# A nanobody against a PepSY domain

The surface this nanobody covers combines the start of a helix, an exposed stretch of beta strand and a neighbouring tryptophan, mixing hydrophobic side chains with glutamates. It belongs to a PepSY domain-containing protein from Thermaceae. All structures and binding outcomes here are a computer model's predictions about the interface, not measurements.

Target: MLEVKEAVRIAMDYIQSLYSEKQLPELRLEEVELTPDNQFWEVTLSFVVREPTAYLSLGEAARTREYKVFRINAETGQVQSMKIRRF

Starting nanobody: QVKLEESGGGSVQTGGSLRLTCAASGRPISDYDVGWFRQAPGKEREFVSGIYWTGKTLGYADSVKGRFTISRDNAKNTVDLQMNSLKPEDTAIYYCAARFYAAGDTSPSKFKYWGQGTQVTVSS

Here is the predicted structure of the unmutated complex.
């Protein structure tokens, strides 16, 4: 079974292969979990998303964070999915 | 999954020292954040100290800061709590607990795997 450090690296590499550095400001690890059946790591990453300009009021972009959960096969390291995580 | 067992508890006088050990089996402790919690009779379980899977400190409760030191030894598969300058108010059952990473959250609800606890008694 993959170690946590390998699962985190896989998630980081995966999102960075799909998005430019400018699209992932302040990318960070939020959470790691193992599915109850021990078959998948679930790795949650987040990054800053700037609001549309219609919401700007004081010259700084409004900031929210988007959260992505990566389901990674705990044996093979294959990324099964990357989904928006909602709380 | 990971199984945790605490050891090193006992009775000491005020000003004494004890070293608690959390031994892991079933999985490597290196995958987990580990916390020490304590529960005195009639009180809620409270966070004492924690250490991230990376080895960085998760923190110390204010009541133990400067007196207790958490450390991990991935080669021995253990996390230790060195308790110095013990006071009667440190009397409690001490539990080690493990979680996968959850940032700075010290809530007991974030820790999924718990040891059975070890009694620490500090007499006047």
């Amino acid at each position: 079974m993959l170690e946590v450090k390998e699962a985190v690296r896989i998630a980081m590499d995966y999102i960075q292969s799909l998005y430019s550095e400018k699209q992932l400001p302040e990318l960070r690890l939020e959470e790691v979990e193992l599915t109850p059946d021990n078959q998948f790591w679930e790795v949650t990453l987040s990054f800053v998303v700037r609001e549309p300009t219609a919401y700007l009021s004081l010259g700084e972009a409004a900031r929210t964070r988007e959260y992505k959960v990566f389901r990674i096969n705990a044996e093979t390291g294959q990324v099964q999915s990357m989904k928006i995580r909602r709380f | 999954q990971v199984k945790l067992e605490e050891s090193g508890g006992g009775s000491v006088q005020t000003g004494g020292s004890l070293r608690l050990t959390c031994a892991a089996s079933g999985r490597p402790i290196s995958d987990y954040d580990v916390g020490w919690f304590r529960q005195a009779p009639g009180k809620e379980r409270e966070f004492v100290s924690g250490i991230y899977w990376t080895g960085k400190t998760l923190g110390y409760a204010d009541s133990v800061k400067g007196r207790f030191t958490i450390s991990r030894d991935n080669a021995k598969n253990t996390v230790d709590l060195q308790m110095n300058s013990l006071k009667p108010e440190d009397t409690a059952i001490y539990y080690c607990a493990a979680r996968f990473y959850a940032a700075g959250d010290t809530s007991p609800s974030k820790f999924k795997y718990w040891g059975q606890g070890t009694q620490v008694t500090v007499s006047s």

Numbering runs sequentially along each chain rather than following an antibody scheme. Substitutions are always in the nanobody, mostly named alongside their binding loop (CDR1, CDR2 or CDR3). Each design is built from and compared with the working design, the best so far, beginning with the starting nanobody.

## The strand edge and the helix start

Problem 1. What do Tyr101Asp and Ala103His, both in CDR3, do to predicted binding?

Solution. It is much weaker, with no reliable pose. Tyr101 lies against target Leu29, Glu30 and Val32 and forms a backbone hydrogen bond with Val32, while Ala103 only grazes target Glu30. Aspartate removes the ring and brings negative charge to an acidic strand, a likely mismatch.

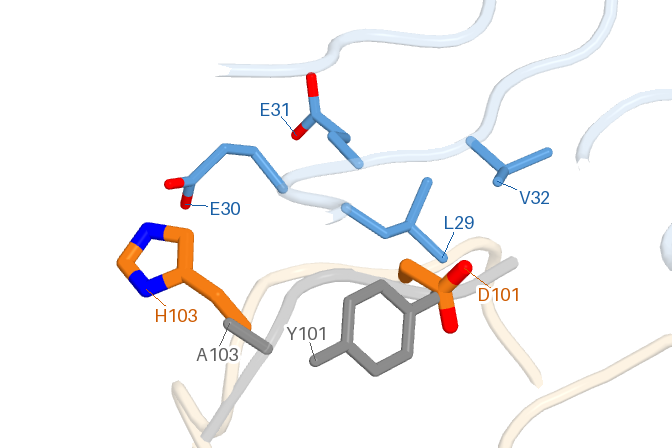
Tyr101Asp and Ala103His on the earlier pose by target Leu29 to Val32, with old side chains gray, new ones orange and target residues blue. Throughout, dashed lines are the polar contacts of just the one model drawn; the discussion ignores those that don't recur across predictions.

Problem 2. How do the CDR3 substitutions Phe100Ile and Lys110Tyr fare?

Solution. The design scores far below the working design and cannot be placed confidently. Phe100 rests on target Val4, Val32, Glu33, Leu34 and Trp41, a largely hydrophobic patch that branched isoleucine may cover poorly. Lys110 only brushes target Glu31, but losing its charge could also count.

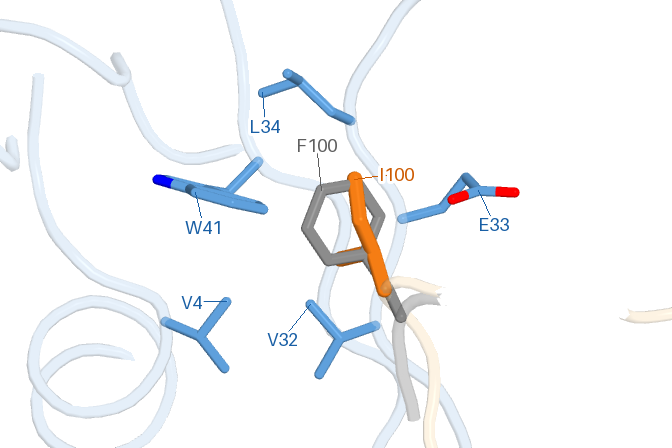
Phe100Ile on the earlier pose, with target Val4, Val32, Leu34 and Trp41.

Problem 3. What happens with Asp31Tyr in CDR1 and Tyr101Asp in CDR3?

Solution. The modelled interface deteriorates sharply, leaving no dependable pose. Nanobody Asp31 sits near the like charge of target Glu3, but also hydrogen-bonds to the backbone of Val4. That bond may outweigh the repulsion, though losing the Tyr101 ring could explain the result alone.

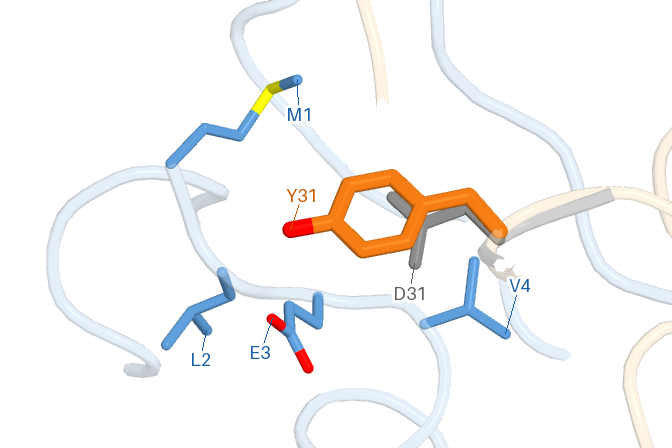
Asp31Tyr on the earlier pose, with target Met1 to Val4.

Problem 4. What is the effect of Asp31Val in CDR1 with Ala103Asn in CDR3?

Solution. The pair is predicted to weaken binding. Val31 loses the hydrogen bond and scarcely reaches target Val4. Asn103 gains packing and hydrogen bonds with target Glu30, while nanobody Lys110 comes near the like charge of target Arg85. The gains apparently fail to cover the costs.

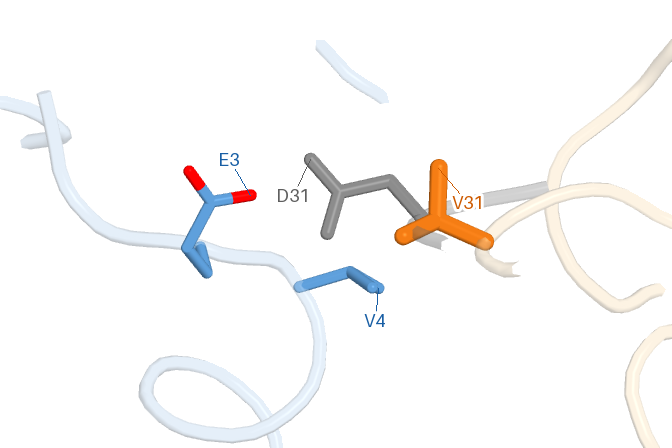
Asp31Val beside target Glu3 and Val4.

Problem 5. How does CDR3 respond to Tyr101Ile and Ala103Leu?

Solution. Predicted binding is far weaker, and the pose becomes uncertain. Isoleucine is hydrophobic but may not reproduce tyrosine's flat fit over target Leu29 and Val32. Leucine may also crowd target Glu30.

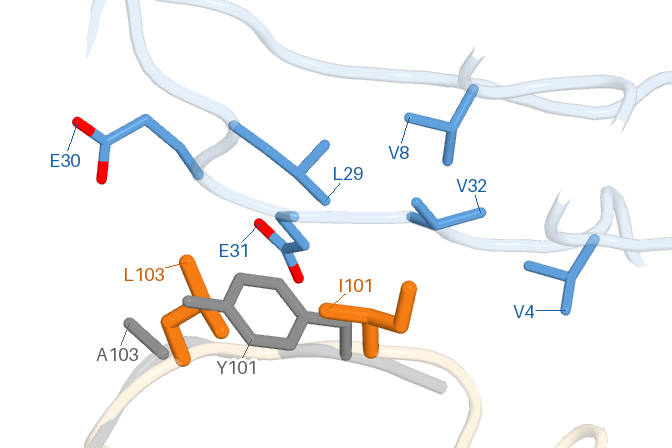
Tyr101Ile and Ala103Leu with target Val4, Val8 and Leu29 to Val32.

## The patch around target Trp41 and its rim

Problem 6. What follows from Phe100Tyr and Lys112Arg in CDR3?

Solution. The modelled interface improves, and this becomes the working design. Tyr100 keeps the packing on target Val4, Val32, Leu34 and Trp41, though not Glu33. Lys112 only skims target Glu33, whereas the longer arginine hydrogen-bonds to the backbone of Leu34.

Nanobody Ala102 now packs on target Glu31, and Ala103 gains packing and a backbone hydrogen bond with target Glu30, although nanobody Asp31 loses its bond to Val4. The loop seems to settle closer to the strand, but neither substitution can take sole credit.

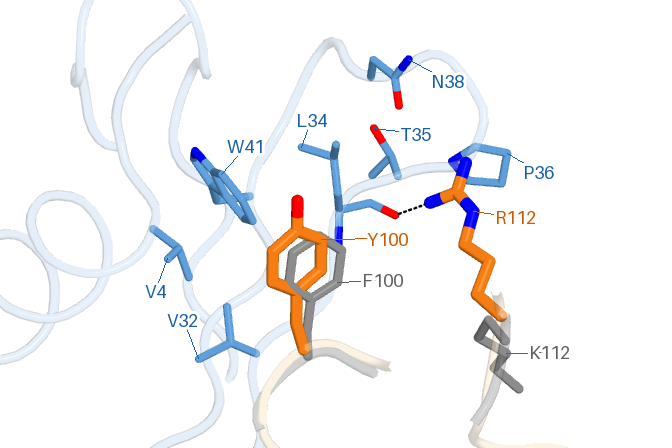
Phe100Tyr and Lys112Arg with target Val4, Val32, Leu34 and Trp41.

Problem 7. Where do Lys110Leu and Arg112Trp in CDR3 leave the design?

Solution. It scores far below the working design, with no trustworthy pose. In the working design, Lys110 forms salt bridges with target Glu31 and Glu33, despite nearby Arg85, and Arg112 bonds to the Leu34 backbone. Hydrophobic replacements probably suit this acidic rim poorly.

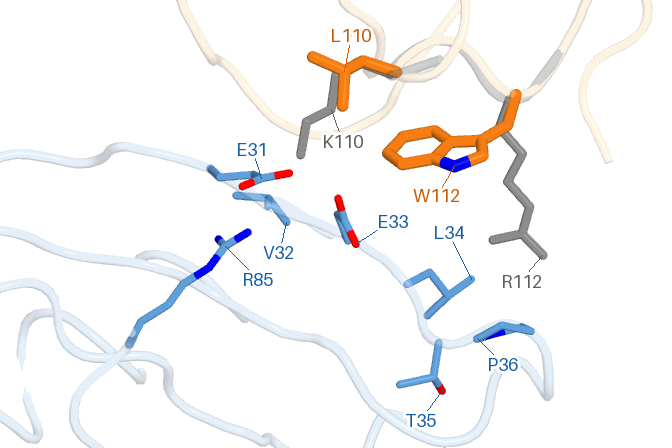
Lys110Leu and Arg112Trp on the earlier pose, with target Glu31, Glu33, Leu34 and Arg85.

Problem 8. What do Tyr100Phe and Ala103Ser do in CDR3?

Solution. They are predicted to diminish binding greatly. Phe100 stays on target Val32, Leu34 and Trp41 but loses Val4. Ser103 keeps alanine's contacts with target Glu30, and Tyr101 adds packing on target Glu31. These small shifts do not readily explain so large a drop.

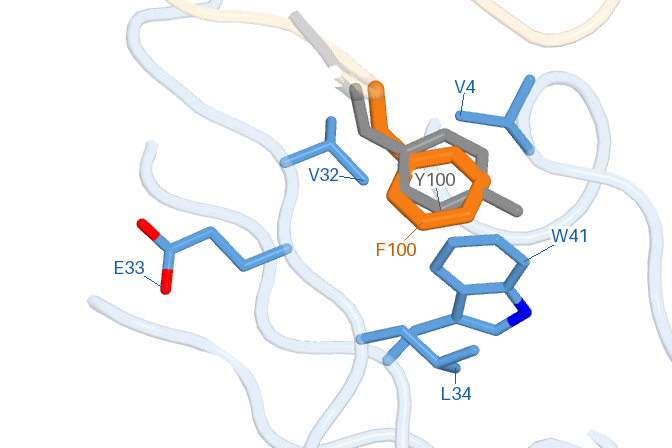
Tyr100Phe with target Val4, Val32, Leu34 and Trp41.

Problem 9. How do Tyr100Ser and Ala103Asp in CDR3 compare with the working design?

Solution. Predicted binding is much weaker, and no pose is convincing. Serine keeps a hydroxyl but lacks the ring that covers the hydrophobic patch. Aspartate would also put negative charge beside target Glu30.

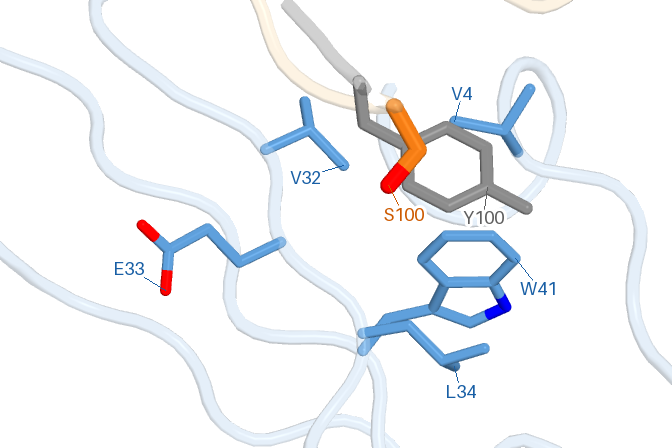
Tyr100Ser on the earlier pose, with target Val4, Val32, Leu34 and Trp41.

## The helix face and the adjoining strand

Problem 10. What results from Trp53Tyr in CDR2 and Ala102Arg in CDR3?

Solution. Predicted binding is stronger, so both substitutions join the working design. Trp53 packs on target Val4 and Lys5, and Tyr53 also reaches Leu29. Where Ala102 merely packs on target Glu31, arginine forms a salt bridge, a plausible gain on an acidic strand.

Nanobody Asp31 regains its bond to Val4, and Tyr101 packs on target Glu31. Lys110 gives up its bridge to that glutamate but escapes target Arg85, while Arg112 loses its bond to Leu34. The benefit belongs to the pair.

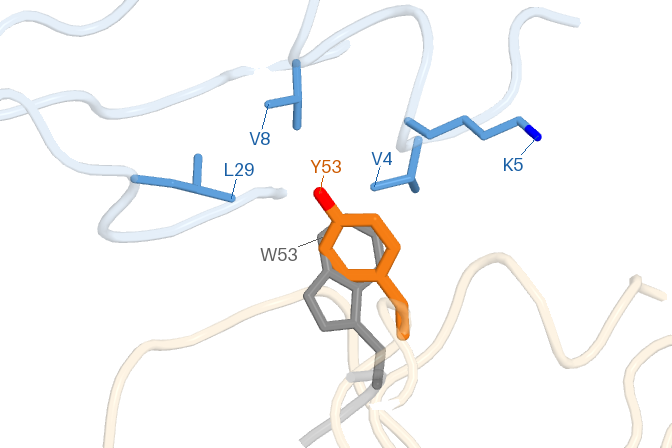
Trp53Tyr with target Val4, Lys5, Val8 and Leu29.

Problem 11. What is predicted for Tyr101Leu and Ala103Gly in CDR3?

Solution. The modelled interface deteriorates badly, with no settled pose. Leucine may not span target Leu29 to Val32 as the ring does. Glycine could loosen the backbone that bonds to target Glu30.

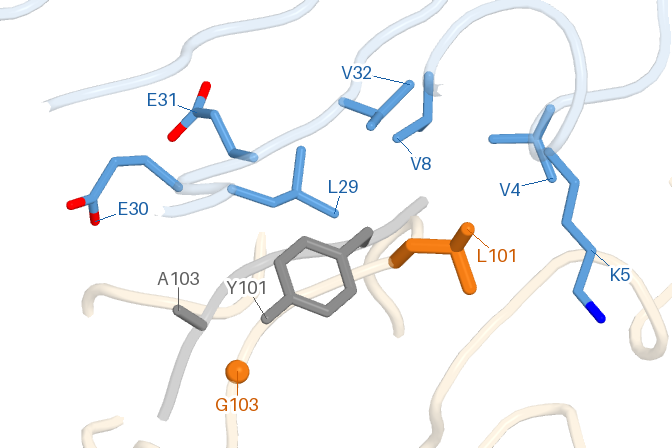
Tyr101Leu and Ala103Gly with target Val4, Lys5, Val8 and Leu29 to Val32.

Problem 12. How do Asp31Glu in CDR1 and Tyr101Ser in CDR3 affect the design?

Solution. It scores far below the working design and lacks a reliable pose. Glutamate keeps the charge, but its extra length may spoil the bond to the target Val4 backbone. Serine would forfeit most of Tyr101's packing along the strand.

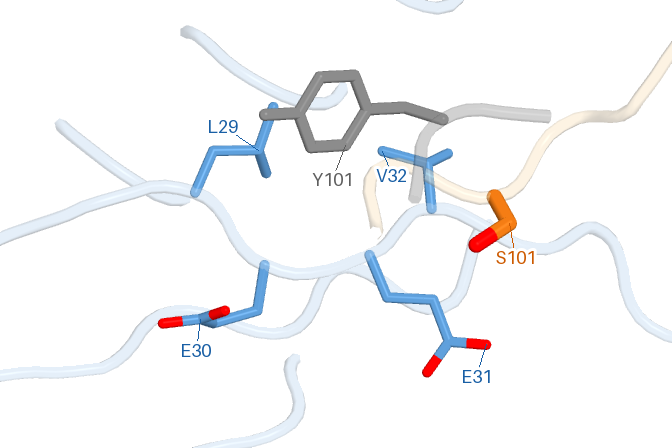
Tyr101Ser on the earlier pose, with target Leu29 to Val32.

Problem 13. What comes of Tyr53Met in CDR2 with Tyr100Trp in CDR3?

Solution. They are predicted to weaken binding severely, leaving the placement unclear. Both tyrosines touch target Val4. Flexible methionine may fit the helix less snugly, and tryptophan may be too large for the patch by target Trp41.

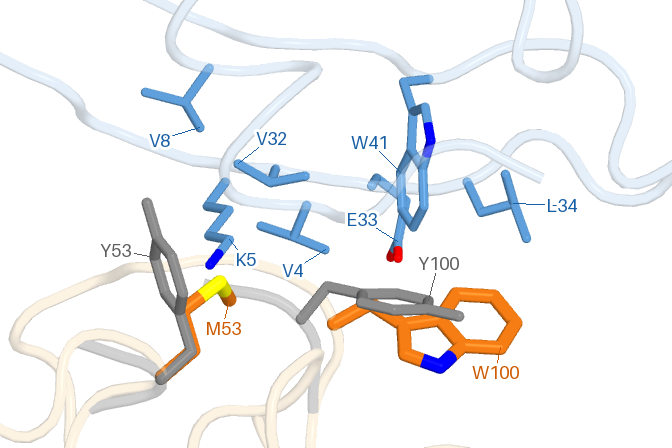
Tyr53Met and Tyr100Trp on the earlier pose, with target Val4, Lys5, Leu34 and Trp41.

Problem 14. What if Tyr53Trp and Tyr100Phe restore the original rings?

Solution. Predicted binding is far weaker. Trp53 keeps target Val4 and Lys5 but trades Leu29 for Val8. Phe100 touches the same residues as Tyr100, which by now again include target Glu33. The tyrosines appear preferable, though the contacts hardly account for the size of the loss.

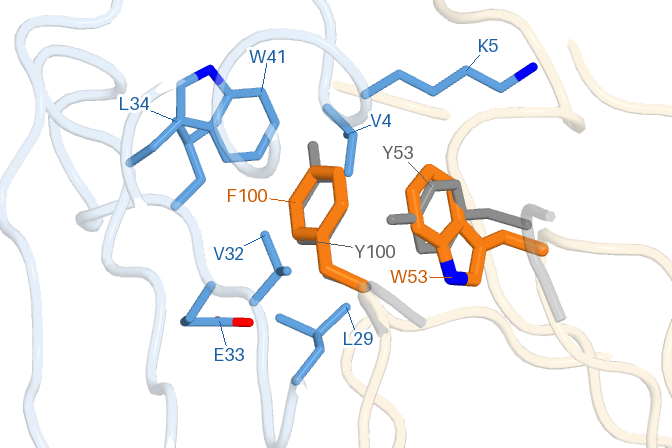
Tyr53Trp and Tyr100Phe with target Val4, Lys5, Leu29, Val32 and Trp41.

## CDR3 and its neighbours across the site

Problem 15. How do Tyr100Phe and Ala103Ser fare with Tyr53 and Arg102 in place?

Solution. The design scores below the working design, by less than this pair did in Problem 8. Phe100 keeps all of tyrosine's partners, including target Val4, which may soften the loss. Ser103 retains the backbone bond with target Glu30 but no longer packs against it.

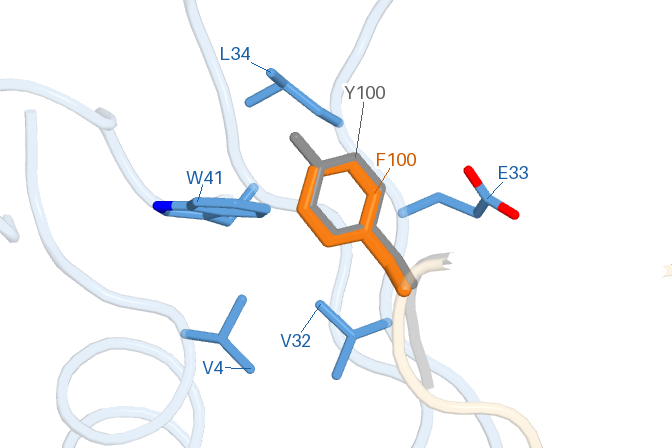
Tyr100Phe with target Val4, Val32 to Leu34 and Trp41.

Problem 16. What do Tyr100Phe and Arg102Gly do together?

Solution. They are predicted to diminish binding sharply, and no firm pose emerges. Glycine removes the salt bridge to target Glu31 and adds flexibility. Since other Phe100 designs keep a pose, Arg102Gly probably contributes to its loss here.

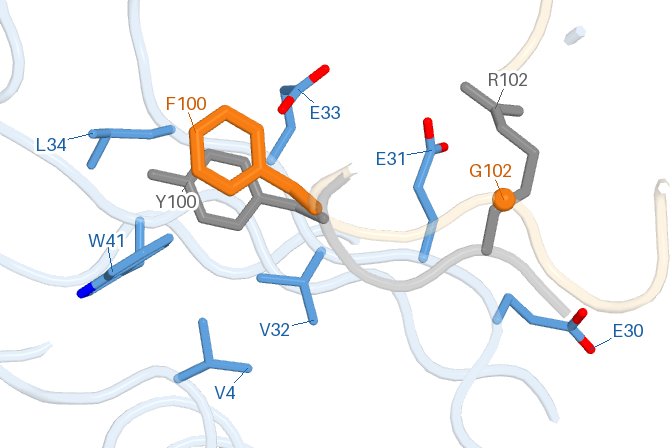
Tyr100Phe and Arg102Gly on the earlier pose, with target Val4, Glu31, Val32 and Trp41.

Problem 17. What is the outcome of Asp33Thr in CDR1 and Arg102Ala in CDR3?

Solution. The modelled interface deteriorates greatly. Ala102 only grazes target Glu30 and Glu31, and nanobody Asp31 adds packing on target Glu3. Neither residue at nanobody position 33 makes a steady target contact, so the lost salt bridge is the likelier cause, though an indirect effect of threonine remains possible.

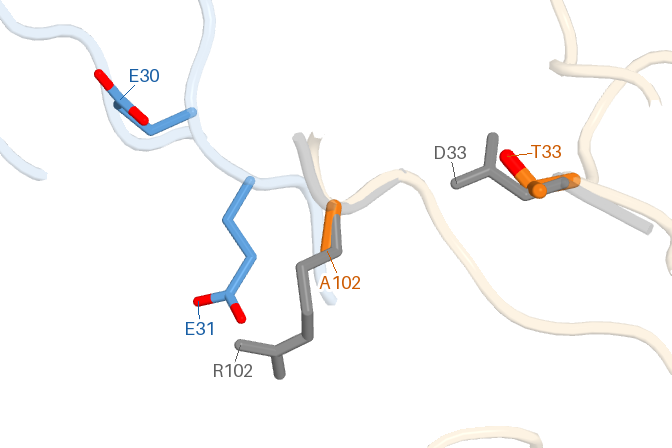
Asp33Thr and Arg102Ala, with target Glu30 and Glu31.

Problem 18. How do Tyr53Asp in CDR2 and Tyr100Leu in CDR3 perform?

Solution. Predicted binding is much weaker, without a credible pose. Aspartate might attract target Lys5 but offers little to Val4 and Leu29. Leucine, like isoleucine earlier, may cover less of the hydrophobic patch than a ring does.

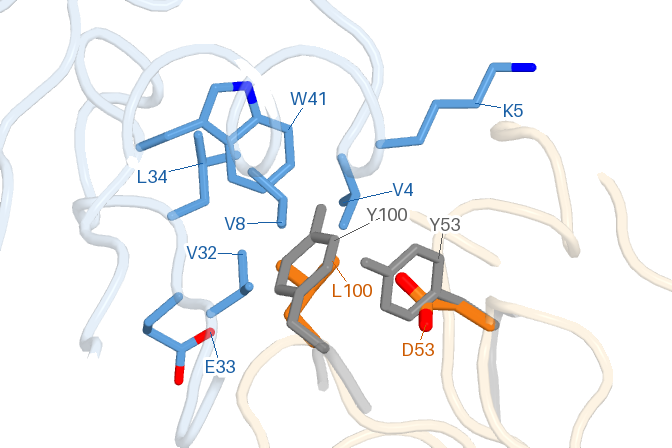
Tyr53Asp and Tyr100Leu on the earlier pose, with target Val4, Lys5, Leu34 and Trp41.

Problem 19. What happens with Tyr53His in CDR2 and Tyr101His in CDR3?

Solution. The design scores far below the working design, and its pose is unresolved. Both tyrosines pack on target Leu29. Histidine is aromatic but smaller and more polar, so it probably covers this surface less well.

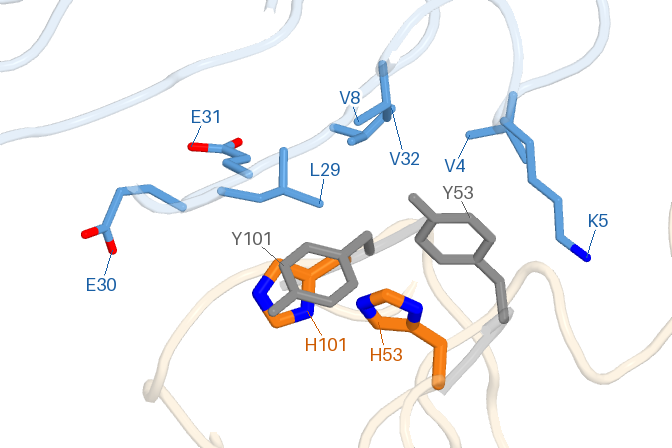
Tyr53His and Tyr101His with target Val4, Lys5 and Leu29 to Val32.

## What the target asks of a binder

The best design is that of Problem 10, carrying Trp53Tyr, Phe100Tyr, Ala102Arg and Lys112Arg. Its interface is confidently modelled, and its predicted binding is far stronger than the starting nanobody's.

Final nanobody: QVKLEESGGGSVQTGGSLRLTCAASGRPISDYDVGWFRQAPGKEREFVSGIYYTGKTLGYADSVKGRFTISRDNAKNTVDLQMNSLKPEDTAIYYCAARYYRAGDTSPSKFRYWGQGTQVTVSS

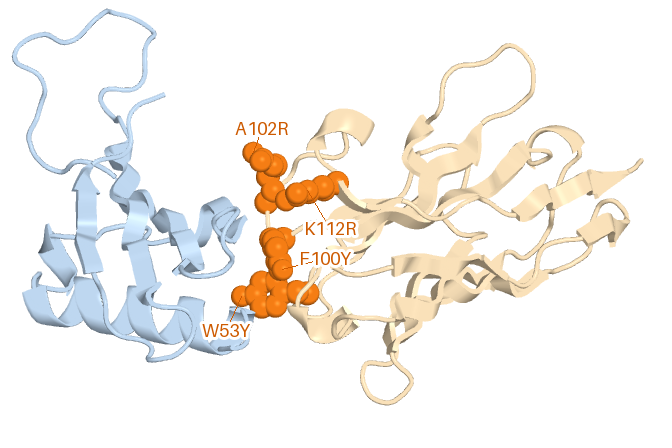
The final complex, with the target pale blue, the nanobody pale orange and the changed side chains as orange spheres.

The predictions favor three nanobody tyrosines: Tyr53 on target Val4, Lys5 and Leu29, Tyr100 on the patch around target Leu34 and Trp41, and Tyr101 along target Leu29 to Val32. They also favor Arg102 opposite target Glu31, alanine at 103 with its backbone bonded to target Glu30, and aspartate at 31 bonded to the target Val4 backbone. At the margins, nanobody Arg27 packs on target Met1, while Arg112 keeps no steady contact.

Because substitutions come in pairs, individual preferences remain inferences. The predictions argue against aliphatic or small polar replacements for the tyrosines, against other rings at 53, 100 and 101, and against adding negative charge or removing positive charge beside the target's acidic strand.